The target is ArsD, the arsenical resistance operon transcriptional repressor from Bacillus. The sequence shown may be one domain of the protein.

Target sequence: MKKLEVFDPAMCCPTGVCGPSVDPELTRIASALFLIEGKGFTVKRYNLASEPDVFIDNAKISQLLNEKGPSVLPIVLFNDEVVKEAAYPANDELAEWFEMDSSELSIKKSTNKLL

Starting minibinder, 77 residues: DPAADFNYRRAIREMRRFVRRNAPGNPKAQLALRLFVRIIREWVRENGGGRSRRAKREMRRFYERDMAYLERLVAEQ

Structure prediction before any mutation:
């Protein structure tokens, strides 16, 4: 079974809309993860400020934090392997890992034409 | 309000002292300490220097959670 785990930095806004401006990258990843989870895959997100024990108690995460410091966040695990550091995966990377079409990971634009 | 007297710099010093005294060669405790200090400092920066009563309550909660974690690490070593 395919599993994605995202280890977010402490002051991360997981929706991209928590401040006075929208962060499109955070909004993009939130939408993609929601759609992946909607397909029945396991998606977990952890925040360093809310759940620091999860970061410290995971051997791969704690080793990266030891070696590189918290600037290595976000870290993404796919099936318990590190697949991304210091960035969120692009939709085409996610699509490759989950064997989906990358068009399945975006909120679709209206397809109604003014006919 | 007990949180009104919370001093985050004192809290950081207390955590550092605790690890130095009780877990000086424990790599997990050293990492935990670095992350806990970083989280408190980032919270202070994002919350107006940590002066408000709300910020002090939240940092006190971080400190209490963080010390409990360090105490468990010492008990388990």
């Amino acid at each position: 079974m395919k599993k994605l785990e995202v280890f977010d930095p402490a002051m991360c806004c997981p929706t991209g809309v928590c401040g006075p401006s929208v962060d499109p990258e955070l909004t993009r990843i939130a939408s993609a993860l929601f759609l992946i989870e909607g397909k029945g895959f396991t998606v977990k997100r952890y925040n360093l400020a809310s759940e620091p024990d999860v970061f410290i108690d995971n051997a791969k995460i704690s080793q990266l934090l030891n070696e590189k410091g918290p600037s290595v966040l976000p870290i993404v695990l796919f099936n318990d392997e590190v697949v991304k550091e210091a960035a969120y995966p692009a939709n085409d990377e996610l699509a490759e890992w989950f064997e989906m079409d990358s068009s399945e990971l975006s909120i679709k634009k209206s397809t109604n034409k003014l006919l | 309000d007990p949180a009104a007297d919370f001093n985050y710099r004192r809290a950081i010093r207390e955590m550092r002292r605790f690890v130095r005294r009780n877990a000086p060669g424990n790599p997990k405790a050293q990492l935990a300490l670095r992350l806990f200090v970083r989280i408190i400092r980032e919270w202070v920066r994002e919350n107006g220097g940590g002066r408000s009563r709300r910020a002090k309550r939240e940092m006190r909660r971080f400190y209490e959670r963080d010390m409990a974690y360090l105490e468990r690490l010492v008990a388990e070593q």

The site on ArsD mixes nonpolar helix residues (Pro52, Ile56, Leu65, Pro70) with polar ones (Asp53, Asp57, Ser62, Asn66), and takes in loops at Ala10–Met11 and Leu48–Ser50. The binder meets it with helices 2 and 3. All structures and outcomes here are computed, with a predicted interface score standing in for an assay. The starting design is the first running best.

## Design 1: F36H

Binder Phe36, in helix 2, rests against target Pro52 and Ile56. What happens with histidine there?

The design ranks worse. His36 keeps Pro52 but loses Ile56, and binder Trp43 leaves target Met11. A smaller, more polar ring probably suits these nonpolar surroundings less well.

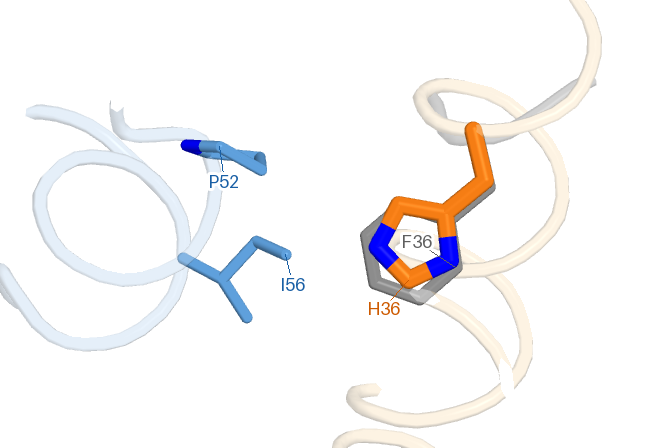
F36H beside target Pro52 and Ile56, with the old side chain gray, the new one orange and target residues blue. The close-ups each come from a single predicted structure, whose polar contacts are dashed; a bond that most other predictions lack is treated as absent in the text.

## Design 2: R65F

Binder Arg65, in helix 3, hydrogen-bonds to the backbone of target Ala49 and touches Pro52. How does phenylalanine compare?

Computed binding goes down. Phe65 lies against target Ala49 and Ser50, and the binder shifts. Its Lys28 and Arg38 gain contacts, but its Leu31 leaves target Ser62, Leu65 and Asn66. The ring cannot make the backbone hydrogen bond, which may have steadied the pose.

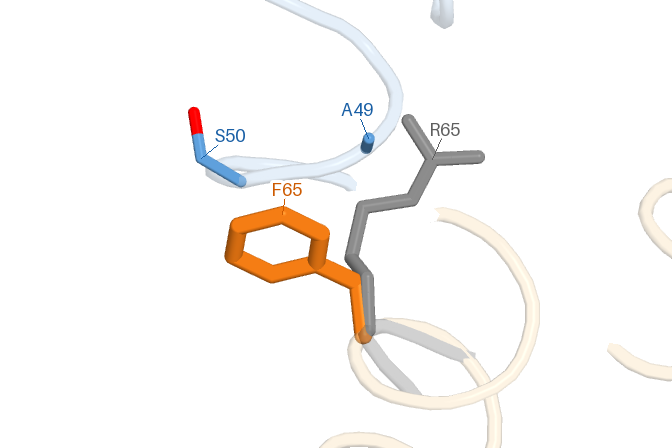
R65F near target Ala49 and Ser50, with the old binder laid onto the new pose.

## Design 3: K28E

In helix 2, binder Lys28 leans on target Ile56 and forms a salt bridge with Asp57. What does reversing its charge do?

Predicted affinity is far lower, and the binder can no longer be placed with confidence. Glutamate would face the negative charge of target Asp57, so repulsion is the likely cause.

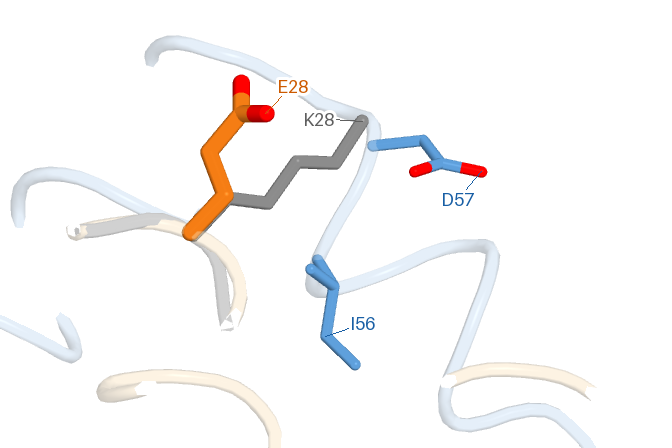
K28E near target Ile56 and Asp57, with the variant laid onto the earlier design's pose.

## Design 4: F36I

How does isoleucine fare in place of binder Phe36, whose ring meets target Pro52 and Ile56?

It ranks far worse. Ile36 has no consistent contact with the target, and binder Leu31 loses target Leu65. Since histidine costs less, ring shape or reach may matter here more than hydrophobicity alone.

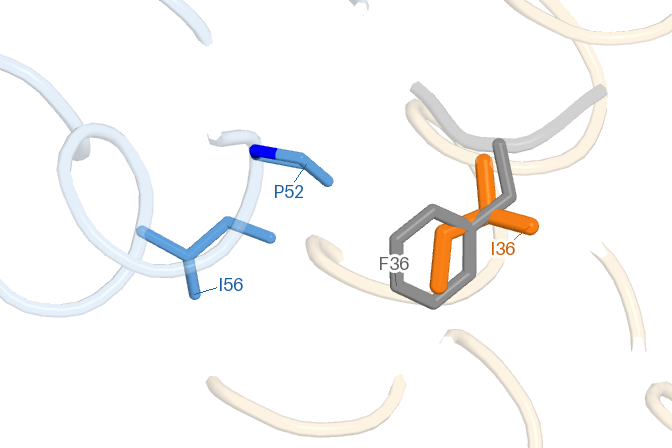
F36I with target Pro52 and Ile56.

## Design 5: A32V

Binder Ala32, in helix 2, only grazes target Ile56. What follows from enlarging it to valine?

The modelled interface deteriorates sharply, leaving no reliable binding arrangement. Valine may crowd a tight gap, and its branched side chain is also less favorable in a helix.

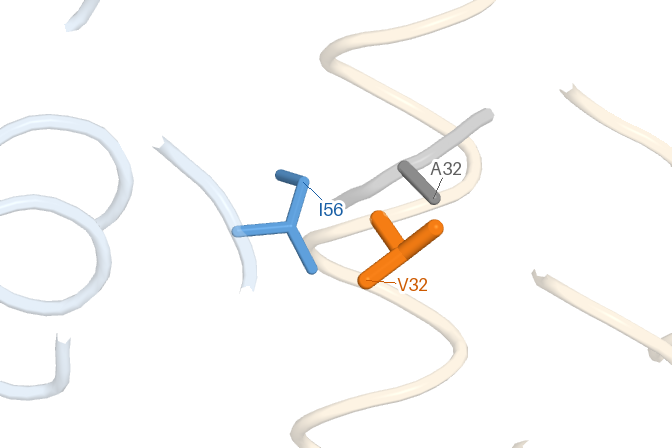
A32V next to target Ile56.

## Design 6: L31S

Binder Leu31, in helix 2, nestles against target Ser62, Leu65 and Asn66. What if it becomes serine?

The design is far inferior by the score, and its position on the target is uncertain. A short, polar side chain probably cannot cover target Leu65 as leucine does.

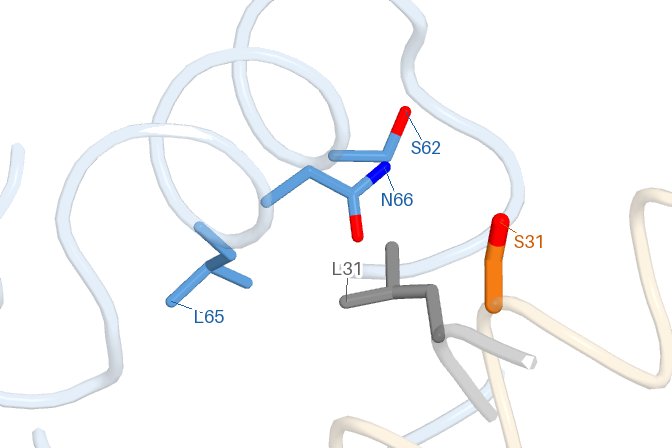
L31S with target Ser62, Leu65 and Asn66.

## Design 7: Y69F

Binder Tyr69, in helix 3, touches target Asp53 and Ile56 and hydrogen-bonds to Asp57. What is the effect of removing its hydroxyl?

Computed binding falls a long way. Phe69 still meets target Asp53 and Ile56, and binder Leu35 gains target Pro70, but the bond to Asp57 is gone. That hydrogen bond is the likeliest source of tyrosine's advantage.

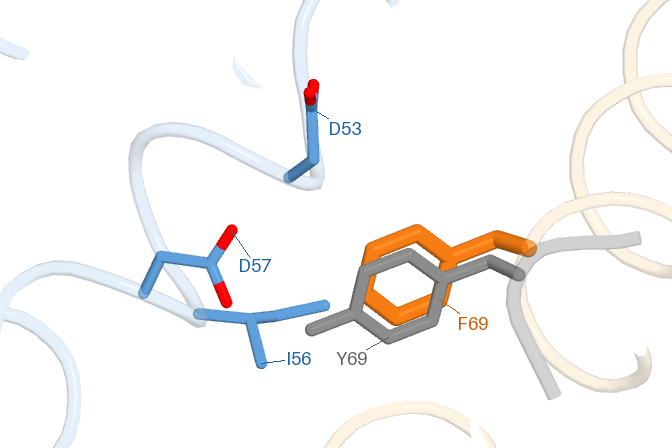
Y69F with target Asp53, Ile56 and Asp57.

## Design 8: L31A

Alanine is small and nonpolar. How does it do in place of binder Leu31, against target Ser62, Leu65 and Asn66?

Predicted affinity is much lower, with no dependable placement of the binder. Alanine favors helices and has no hydroxyl, yet fares as poorly as serine, which points to lost bulk as the shared problem.

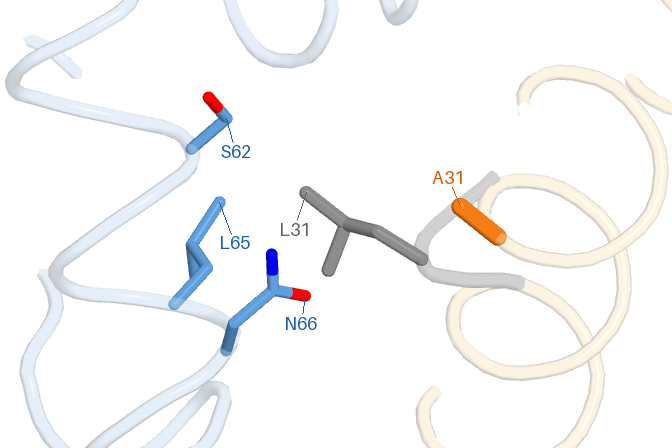
L31A with target Ser62, Leu65 and Asn66.

## Design 9: D66T

Binder Asp66, in helix 3, makes no lasting contact with the target. What does threonine change?

The design ranks better and becomes the running best, so D66T is carried forward. Thr66 only brushes target Pro52, but contacts rearrange along helix 2. Binder Leu31 gains target Ile56, binder Leu35 trades Ile56 for Pro70, and binder Ile39 gains target Ala10, while binder Phe36 leaves target Pro52 and Ile56. Removing a charge near Pro52 may let the helices settle differently, though the light new contact explains little by itself.

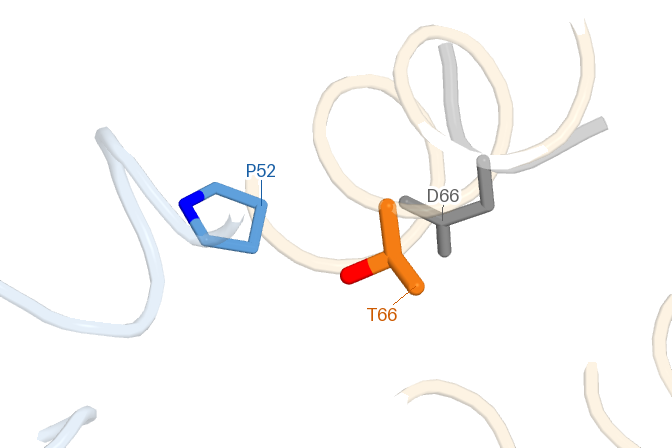
D66T near target Pro52.

## Design 10: L31Y

Binder Leu31 now touches target Ile56, Ser62, Leu65 and Asn66. How does the larger tyrosine compare?

It is far inferior by the score. Tyr31 keeps only target Ile56 and Asn66. Binder Arg34 loses its hydrogen bond to target Asn66, and binder Leu35 and Ile39 lose target Pro70 and Ala10 respectively, although binder Glu42 picks up Pro70. With smaller residues also faring badly, this spot seems to call for leucine's size and shape.

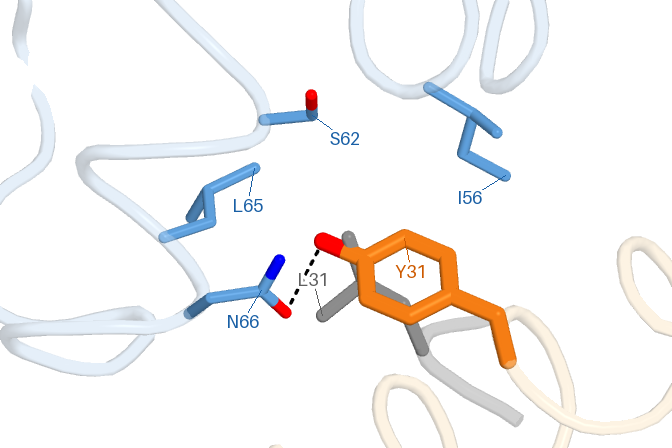
L31Y with target Ile56, Ser62, Leu65 and Asn66.

## Design 11: L35F

One turn along helix 2, binder Leu35 sits against target Leu65 and Pro70. What does phenylalanine do here?

The modelled interface deteriorates greatly. Phe35 touches target Ile56, Leu65 and Asn66 but gives up Pro70. Binder Leu31 loses target Ser62 and Leu65, and binder Ile39 loses target Ala10. Helix 3 gains contacts with target Leu48 and Ser50, but the ring appears to intrude on the space that binder Leu31 needs.

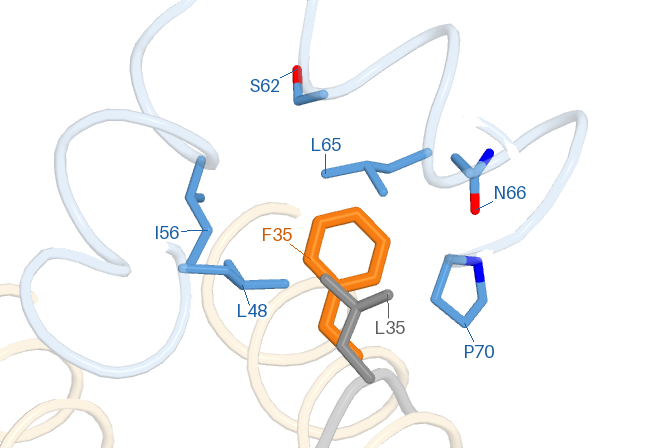
L35F with target Leu48, Ile56, Ser62, Leu65, Asn66 and Pro70.

## Design 12: W43T

Binder Trp43, in helix 2, lies against target Met11. What comes of swapping it for the much smaller threonine?

Computed binding goes up, and this design, carrying D66T and W43T, is the new running best. Thr43 has only slight contact with target Met11, but helix 3 engages more fully. Binder Glu58 meets target Met11, binder Arg61 hydrogen-bonds to target Ser50, and binder Phe62 reaches target Leu48. The bulky tryptophan may have been holding that helix away from the loops.

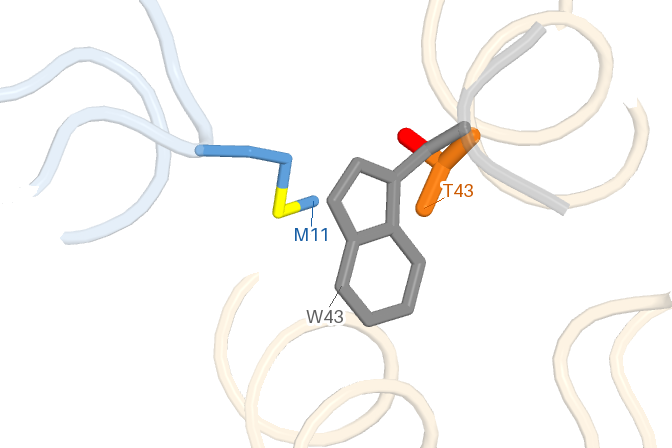
W43T beside target Met11.

## Design 13: K28H

Binder Lys28 still touches target Ile56 and pairs with Asp57. How does histidine perform in its place?

The design ranks about the same, so lysine stays. His28 keeps the contact with target Ile56 and replaces the salt bridge with a hydrogen bond to Asp57. Set beside the glutamate result, this suggests that a hydrogen-bond donor is enough, without a full positive charge.

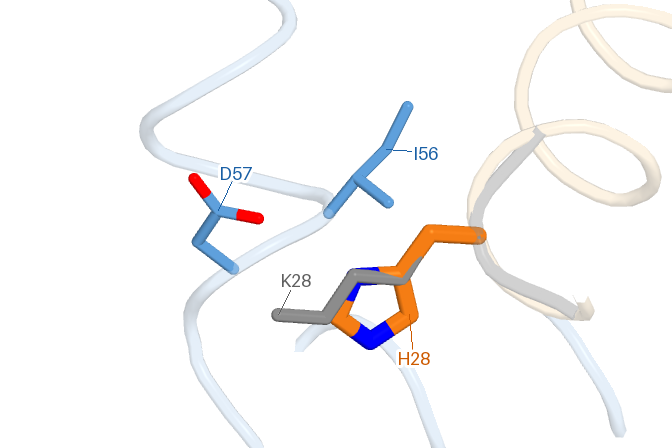
K28H with target Ile56 and Asp57.

## Design 14: I39W

Binder Ile39, in helix 2, contacts target Ala10 and Pro70. What if it becomes tryptophan?

Predicted affinity is lower. Trp39 keeps target Ala10 but loses Pro70, and binder Phe62 comes away from target Met11. The large ring probably fits poorly here and disturbs the neighboring helix.

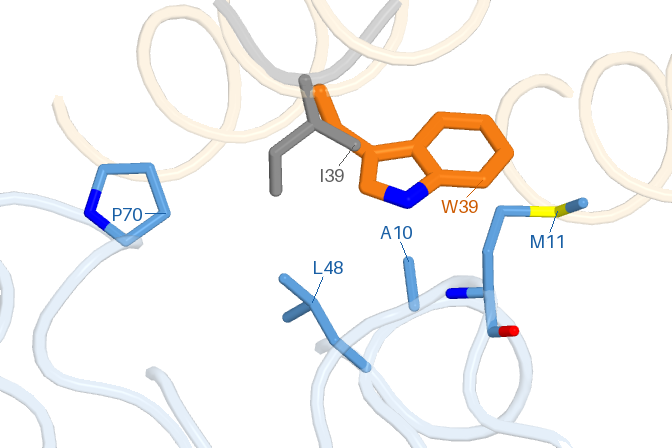
I39W with target Ala10, Met11, Leu48 and Pro70.

## Design 15: R61Y

In helix 3, binder Arg61 hydrogen-bonds to target Ser50. What difference does tyrosine make?

Computed binding is essentially unchanged, and the running best keeps arginine. Tyr61 rests against target Ser50 without the hydrogen bond, while binder Arg65 adds a contact with target Ala49. Either that bond contributes little or the new packing offsets its loss.

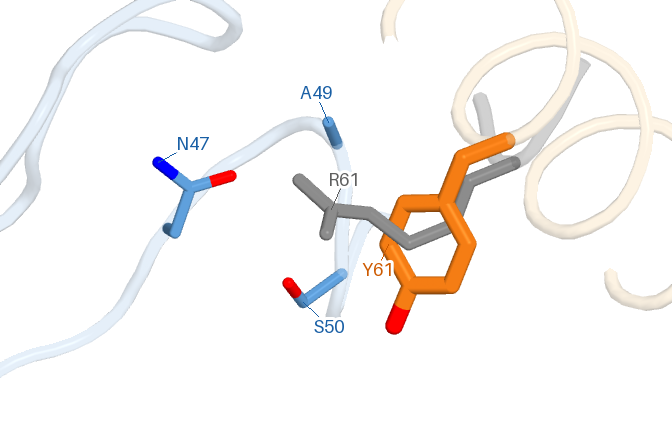
R61Y with target Asn47, Ala49 and Ser50.

## Design 16: R65S

Binder Arg65 now hydrogen-bonds to the backbone of target Ser50 and touches Ser50 and Pro52. How does serine fare?

The two are about level by the score, so the mutation is not kept. Ser65 still touches target Ser50 and Pro52, and hydrogen-bonds to the backbone of Ala49. Phenylalanine made no such bond in the earlier design, so bonding to this loop seems to matter more than length or charge.

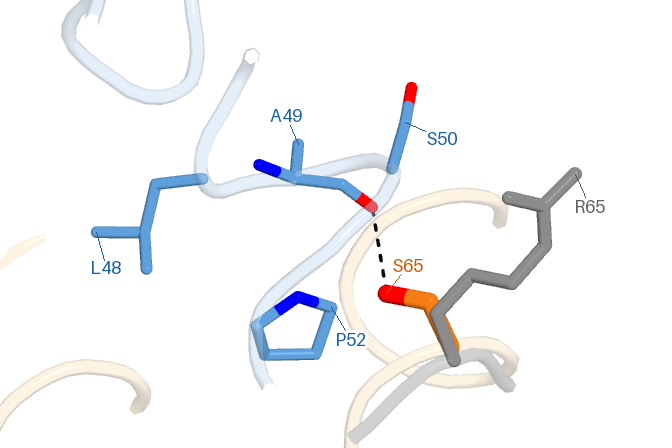
R65S with target Leu48, Ala49, Ser50 and Pro52.

## What the target wants

The best design overall is design 12, with D66T and W43T. It ranks far better than the start, and its interface is predicted with confidence.

Final sequence: DPAADFNYRRAIREMRRFVRRNAPGNPKAQLALRLFVRIIRETVRENGGGRSRRAKREMRRFYERTMAYLERLVAEQ

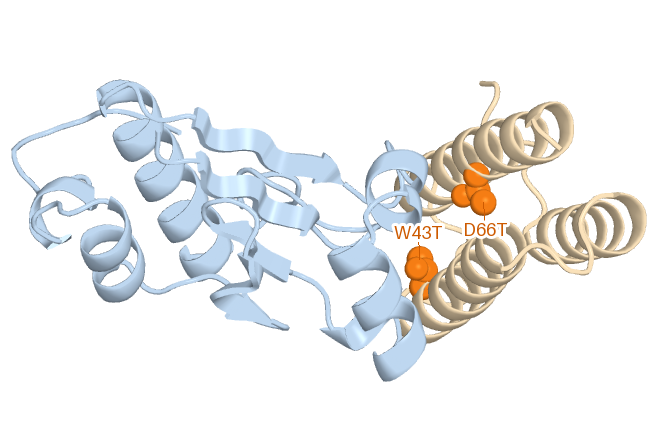
The whole final complex, with the target pale blue, the binder pale orange and the side chains that differ from the start as orange spheres.

On binder helix 2, the predictions favor medium-sized aliphatic side chains. Leu31 covers target Ile56, Ser62, Leu65 and Asn66, Leu35 meets target Leu48, Leu65 and Pro70, and Ile39 spans target Ala10 and Pro70. Aromatic replacements rank worse at all three positions, as does shrinking Leu31. Alanine is preferred to valine at binder position 32. Phenylalanine is the best residue tried at 36, though its target contacts drop away after D66T.

Around target Asp57, the predictions favor hydrogen-bond donors: lysine or histidine at binder position 28, and the hydroxyl of binder Tyr69. Binder Arg72 also forms a salt bridge there, untested by mutation. Glutamate at 28 and phenylalanine at 69 are best avoided.

At the target's loops, binder Phe62, also untested, contacts Ala10, Met11, Leu48 and Ala49. Binder position 65 appears to need a residue that can bond to the loop backbone, such as arginine or serine, while 61 accepts arginine or tyrosine. At binder positions 43 and 66, the predictions favor small, uncharged threonine over tryptophan and aspartate, apparently because it lets other residues fit the target more closely.